# A nanobody against a Streptomyces canus pyridoxamine 5'-phosphate oxidase family protein

The target, a pyridoxamine 5'-phosphate oxidase family protein or one domain of it: MSRATVQLPAATRAFLARPHTAAFTTLRPDGTPHVTPVRFTFDAATGLVRVTTRAGTRKARNVLAGGPAARTALCQADGFRWVTLEGRAAVTDDPVRLAEAVRRYTDRYRAQPPAPLDLVVIEIAVDRVLSLNLR

The starting nanobody: EVQLQESGGGLVQAGGSLRLSCAASGSLFNVFILGWYRQAPGKQREVVAVINNKGRISYVDSVKGRFTISRDNAKNTVYLQMNSLKPEDTAVYYCNVLLKGPEIIQEWGKGTLVTVSS

Structure prediction before any mutation:
Amino acid sequence: MSRATVQLPAATRAFLARPHTAAFTTLRPDGTPHVTPVRFTFDAATGLVRVTTRAGTRKARNVLAGGPAARTALCQADGFRWVTLEGRAAVTDDPVRLAEAVRRYTDRYRAQPPAPLDLVVIEIAVDRVLSLNLR
Amino acid sequence: EVQLQESGGGLVQAGGSLRLSCAASGSLFNVFILGWYRQAPGKQREVVAVINNKGRISYVDSVKGRFTISRDNAKNTVYLQMNSLKPEDTAVYYCNVLLKGPEIIQEWGKGTLVTVSS
Repeated sequence: MSRATVQLPAATRAFLARPHTAAFTTLRPDGTPHVTPVRFTFDAATGLVRVTTRAGTRKARNVLAGGPAARTALCQADGFRWVTLEGRAAVTDDPVRLAEAVRRYTDRYRAQPPAPLDLVVIEIAVDRVLSLNLR
Repeated sequence: EVQLQESGGGLVQAGGSLRLSCAASGSLFNVFILGWYRQAPGKQREVVAVINNKGRISYVDSVKGRFTISRDNAKNTVYLQMNSLKPEDTAVYYCNVLLKGPEIIQEWGKGTLVTVSS
């Protein structure tokens, strides 16, 4: 519909379509990095990355503390091939957005996410893409 | 184990209304999120309307003001009232429940077809 239909090269979309974990980086309030592996989904049509997690985790708290300007990065790597997705992130517990995150997680990993009492989704609006060796 | 069965689908003219029902067999006491999804021909299944375990209701933007989700705990049933229907609403509608456990337990109904003619 929009001009967003040609946002990522085909090789990049194919690489990201494979189910894989990624290194997820957030910044602590003191500016130091926090990095952990996560499962994620990426919607190429909207440019949105979703990470389900507990509200009390360091990554969720880091995004909340950073406010509207919270920048994050997520890197899926497989040998020498990698894609990094960068963008601004927010945390939500809205029931429709949680339900959508679970559906996409299930489709990508063919498994259900963990079901903690305080489940939230970190949504990342991707605005910068870095990659190497995808061809 | 929970089983879900939808009913109430059919053919309706644009501007019309339908009410979908989803009867659950089994206990819903561990519900995390309960509600309705739809899948139009050639498209991915999308969430429409849900109720969480605290009674909070949320809708996708395309149906806000036209669709209303409700539940009847005594009958173990969830409803979707669909008003001001548009041809774009044509889809198979599925009931879905996410139950709390060590991991999410997800159950789907078999779906009910809604066709909205112009």

The site comprises an acidic pair (target D93 and D94), a helix presenting P95, V96, A99, V102 and R103, and a proline-rich loop running from Q112 to L117, with L119 just beyond. The binder's CDR2 covers the start of the helix, CDR3 lies along the loop, and CDR1 reaches both the helix and L119. Numbering is sequential along each chain, with no antibody scheme.

All structures and binding changes here are computed, and none has been measured. Each mutant is made from, and compared with, the best design so far, which we call the reference.

## E103->T

Binder E103, in CDR3, only grazes the target loop from Q112 to A115. Under E103->T, the interface is predicted to become neither stronger nor weaker. Threonine sits more closely against target Q112, P113 and P114, but that apparently buys little, and glutamate stays.

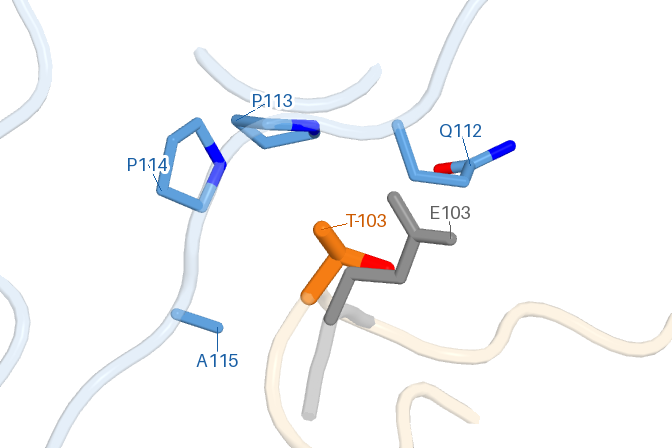
E103->T beside target Q112 to A115, with the old side chain gray, the new one orange and target residues blue. In every panel, a dashed line is a polar contact in that particular model; the text goes by what most predictions agree on, which may be fewer bonds.

## L98->M

Binder L98, in CDR3, rests against V102 on the target helix. The short version for L98->M: likely better binding.

Methionine keeps V102 and also reaches target A99, so its longer, unbranched chain probably fits this nonpolar patch better. The neighbours adjust too. Binder V47 picks up A99 as I33 lets go of it, and binder S58 gives up packing on target P95 while gaining a hydrogen bond to the V96 backbone. This mutant becomes the reference.

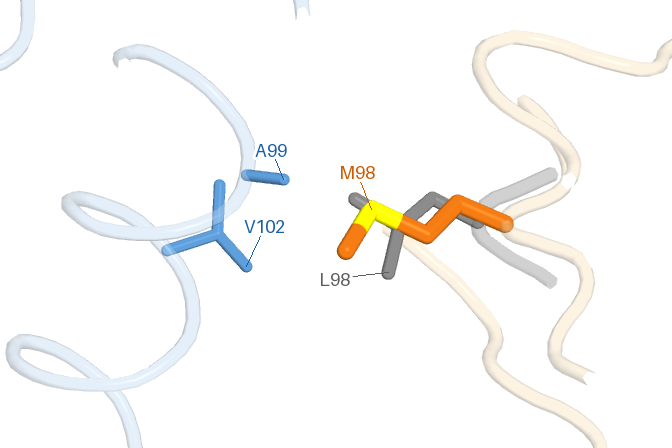
L98->M with target A99 and V102.

## N52->I and S58->M

Both positions are in CDR2. Binder N52 lies against target P95, while S58 touches target V96 and hydrogen-bonds to its backbone. Seemingly, this mutant's predicted affinity is far lower than the reference's.

The complex cannot be modelled reliably, so there are no new contacts to read. Methionine lacks serine's hydroxyl and needs more room, and branched isoleucine may crowd P95. Either could be responsible, and both are dropped.

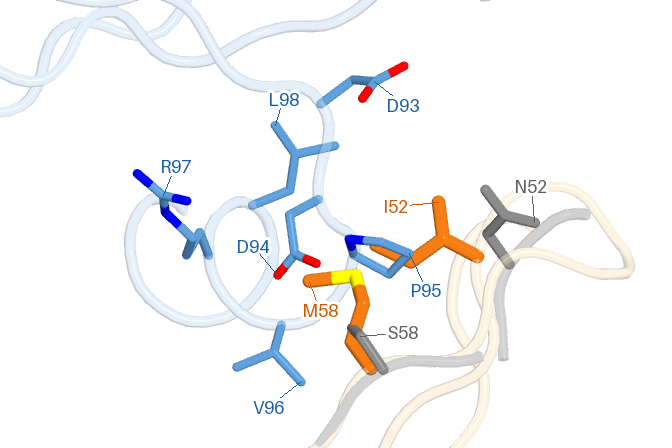
N52->I and S58->M, laid onto the earlier design's pose, with target D93 to L98.

## I33->L and K100->R

Binder I33, in CDR1, now only brushes target P95, L98 and A99. Binder K100, in CDR3, lies against target L117. Following these two swaps, the modelled complex shows improved binding.

Leucine settles onto P95 and A99, although binder V47 loses its hold on A99. Arginine packs on L117 as lysine did. Moving the branch one carbon outward may help residue 33 meet the helix, but this mutant cannot divide the credit. Both swaps enter the reference.

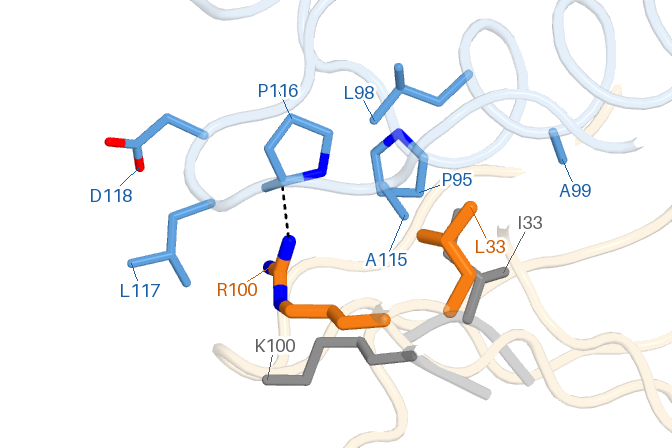
I33->L and K100->R with target P95, L98, A99 and A115 to D118.

## P102->R

Binder P102, in CDR3, has only glancing contact with target P114 and A115. With P102->R, the binder may well hold the target just as before, according to the prediction. Arginine is equally peripheral, probably pointing into solvent, and proline is retained.

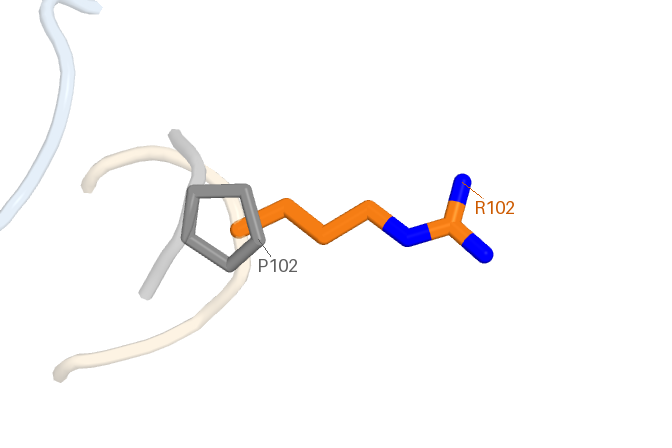
P102->R, with no target residue close enough to be drawn.

## F32->K and I104->Y

Binder F32, in CDR1, packs against target A115 and L119. Binder I104, in CDR3, sits among target V102, P113 and A115 and shares a main-chain hydrogen bond with P113. Carrying both swaps, the binder is predicted to bind far worse than the reference.

No dependable pose emerges. Lysine brings a charge to a nonpolar surface, and tyrosine may be too large for the space between helix and loop. The two effects cannot be separated, and neither swap is kept.

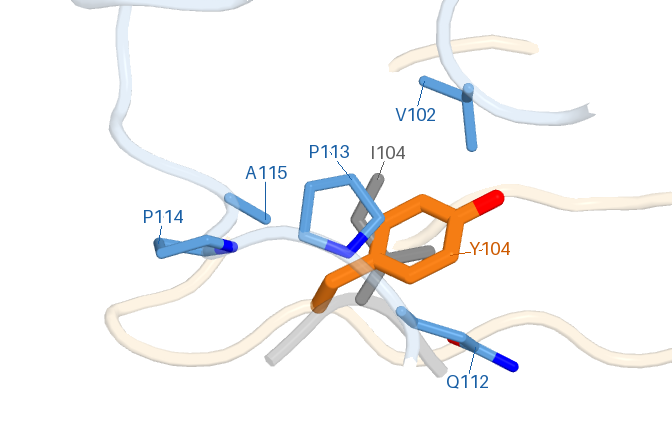
I104->Y with target V102 and Q112 to A115.

## E103->T alongside L33, M98 and R100

In this reference, binder E103 still only skims target Q112, P113 and P114. Under E103->T, the computed strength of the interface is about the same.

Threonine again packs on those three residues, and binder R100 gains a hydrogen bond to the backbone of target L117. Extra contact evidently need not mean a net gain, and the reference stands.

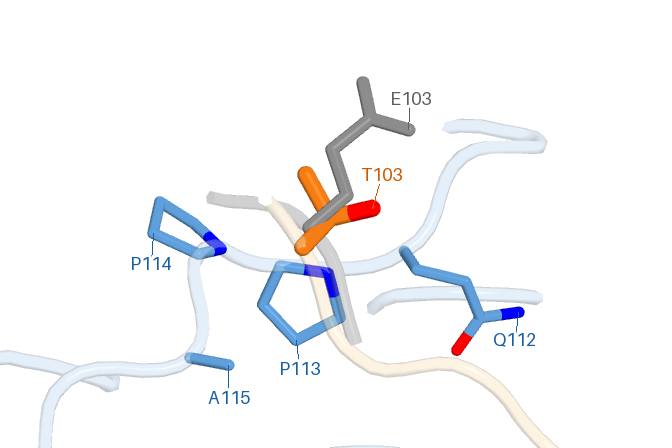
E103->T with target Q112, P113, P114 and A115.

## S58->L and E103->D

Binder S58 now hydrogen-bonds to target D94 and the V96 backbone, besides packing on V96. Binder E103 remains at the fringe of target Q112 to P114. The short version for this pair: likely much worse binding.

The prediction yields no trustworthy pose, and both swaps are discarded. Suspicion falls on position 58, since aspartate is a modest change at a position that tolerates threonine. Both mutants with a larger, nonpolar residue at 58 fare badly, which suggests that the start of the helix needs a small hydroxyl. Neither tests that position alone, however.

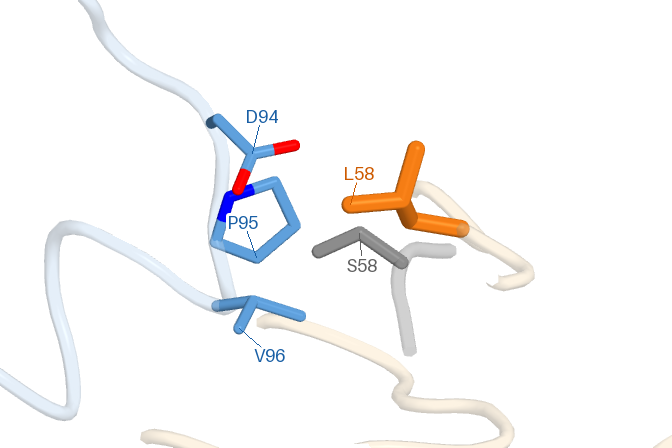
S58->L with target D94, P95 and V96.

## R56->N

Binder R56, in CDR2, forms salt bridges with target D93 and D94 and leans on P95. Seemingly, the R56->N mutant's computed affinity matches the reference's.

Asparagine loses both salt bridges and hardly reaches P95. Exposed ion pairs often contribute little, because water competes for the charges and a long side chain must be immobilised, and that may apply here. Arginine stays.

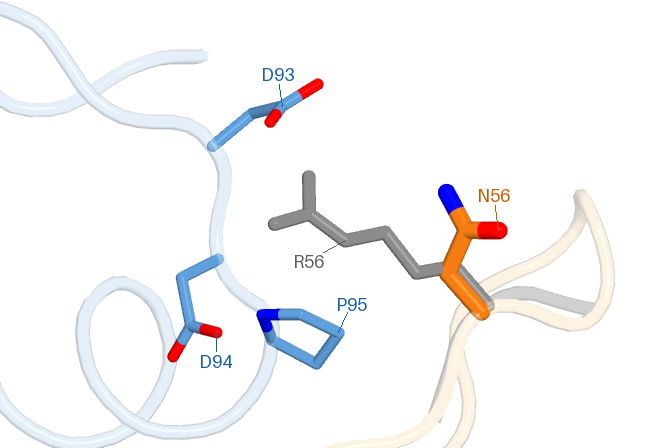
R56->N with target D93, D94 and P95.

## N30->G

Binder N30, in CDR1, makes no lasting contact with the target. Following N30->G, the complex shows improved binding in the prediction, and this mutant becomes the reference.

Glycine makes no lasting contact either. Binder R100 gains the hydrogen bond to the target L117 backbone, but that bond also appears with E103->T without benefit, so the contacts do not explain the result. Glycine may let CDR1 adopt a more comfortable backbone conformation.

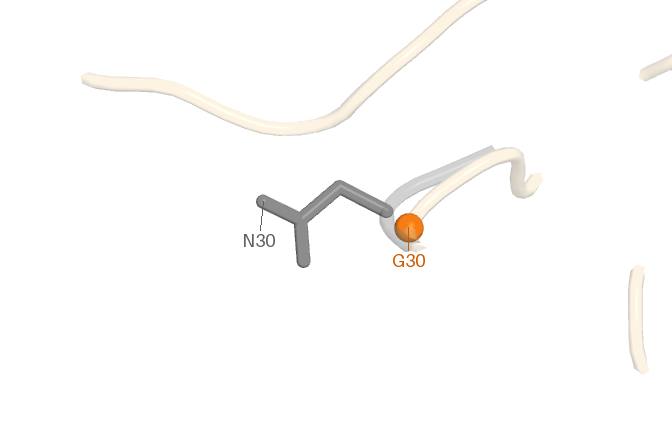
N30->G, with no target residue near enough to be drawn.

## F32->Y

Binder F32 rests on target L119. With F32->Y, the binder is expected to bind the target less avidly.

Tyrosine shifts to target A115 and P116, packing on them and hydrogen-bonding to their backbone. It gives up L119, and binder R100 loses its hydrogen bond to target L117. The hydroxyl seems to draw the ring off its hydrophobic partner for too little return, so phenylalanine remains.

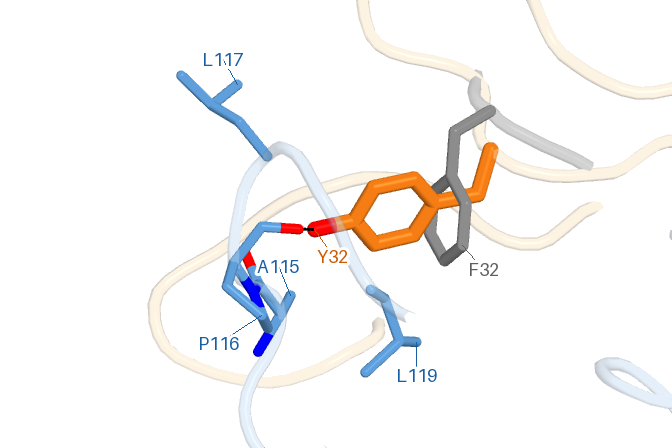
F32->Y with target A115, P116, L117 and L119.

## F32->M and Q106->T

Binder F32 covers target L119, while binder Q106, in CDR3, packs on target Q112 and hydrogen-bonds to it. Carrying these swaps, the binder is modelled as binding worse than the reference.

Methionine still meets L119, but threonine appears too short to engage Q112, and the bond from binder R100 to target L117 again disappears. The loss could come from the missing ring, the missing amide or both. Neither swap goes forward.

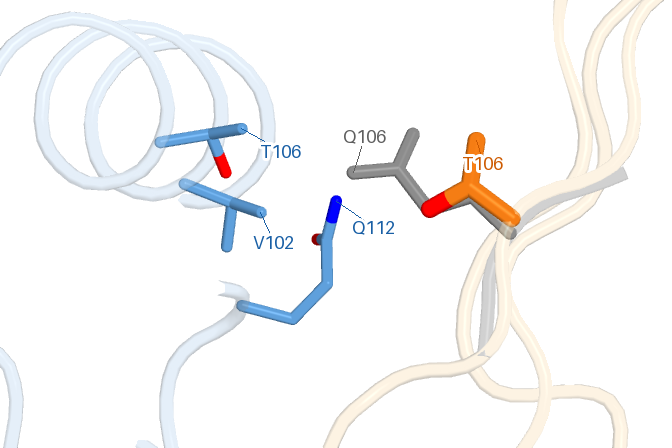
Q106->T with target V102, T106 and Q112.

## R56->A

Binder R56 still pairs with target D93 and D94 and lies against P95. Under R56->A, the interface is predicted to be about as strong as before.

Alanine forms no salt bridge and scarcely touches P95. Two quite different replacements now suggest that these ion pairs add little overall. With nothing gained, the reference keeps arginine.

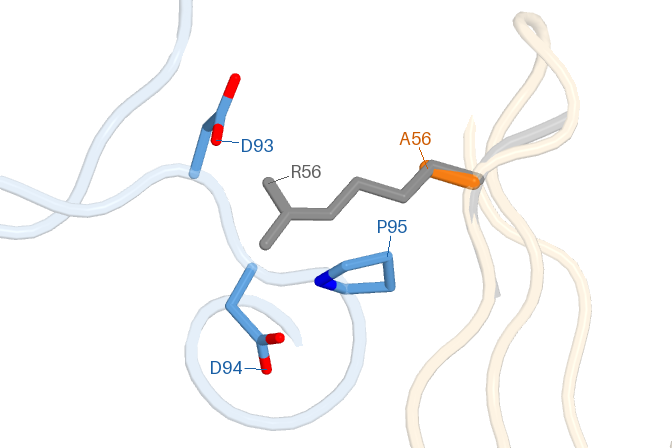
R56->A with target D93, D94 and P95.

## Y59->E

Binder Y59, in CDR2, makes only marginal contact with target V96. The short version for Y59->E: likely no change.

Glutamate is just as marginal, so the position probably faces mostly away from the target. Elsewhere, binder F32 picks up target A115 and binder G101 forms a main-chain hydrogen bond with it, to no evident advantage. Tyrosine is retained.

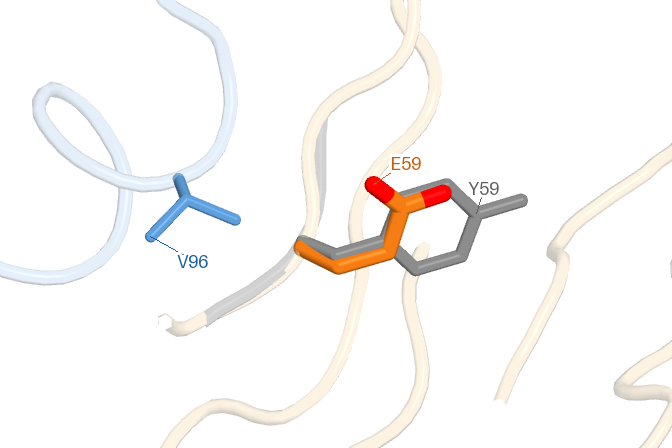
Y59->E with target V96.

## L33->I

Binder L33 packs on target P95 and A99, and this swap restores the starting residue. Seemingly, the L33->I mutant's predicted affinity is lower than the reference's.

Isoleucine packs on target L98 instead, and a new hydrogen bond from the binder R45 backbone to target R103 does not make up the difference. Leucine's shape probably suits P95 and A99 better, and it stays. This supports a role for I33->L in the earlier paired gain, while the contribution of K100->R remains unknown.

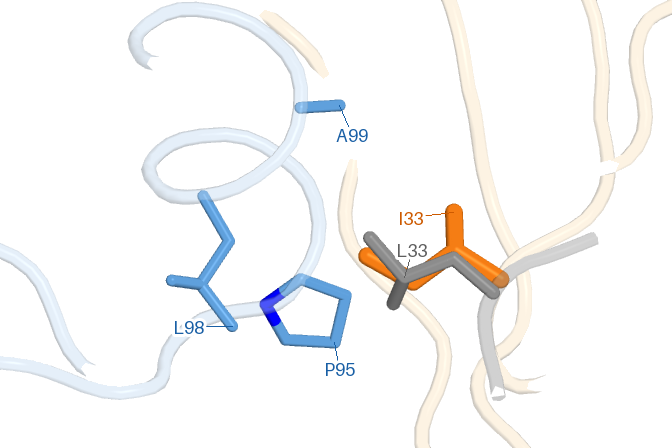
L33->I with target P95, L98 and A99.

## The final design

The best design overall: EVQLQESGGGLVQAGGSLRLSCAASGSLFGVFLLGWYRQAPGKQREVVAVINNKGRISYVDSVKGRFTISRDNAKNTVYLQMNSLKPEDTAVYYCNVMLRGPEIIQEWGKGTLVTVSS

It carries N30->G, I33->L, L98->M and K100->R. It is predicted to bind far better than the starting nanobody, with a confidently modelled interface.

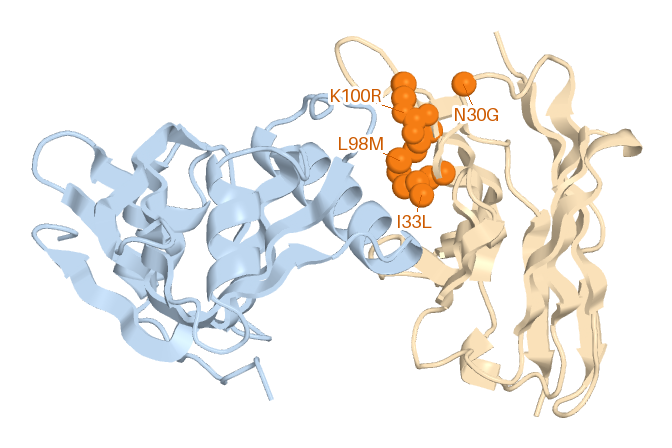
The final complex, with the target pale blue, the binder pale orange and side chains that differ from the start as orange spheres.

## What this target wants

The predictions favor well-fitted nonpolar side chains along the target helix: leucine at binder 33 against P95 and A99, and methionine at binder 98 against A99 and V102. Binder V47, V50 and N52 complete that face. They also favor phenylalanine at binder 32 against target L119, and glycine at binder 30, whose effect seems indirect.

Along the target loop, the preferred model has binder I104 fitted among V102, P113 and A115, R100 on L117, and Q106 bonded to Q112. At the start of the helix, binder S58 supplies a small hydroxyl for target D94 and the V96 backbone. The evidence for these four positions comes only from paired swaps.

The predictions argue against tyrosine at binder 32 and isoleucine at 33, and more tentatively against bulk at 52, 58 or 104, charge at 32 and a shorter residue at 106. Binder 56, 59, 102 and 103 tolerate the single swaps tried. On this surface, the shape of the hydrophobic fit appears to matter more than salt bridges or extra contacts at the rim.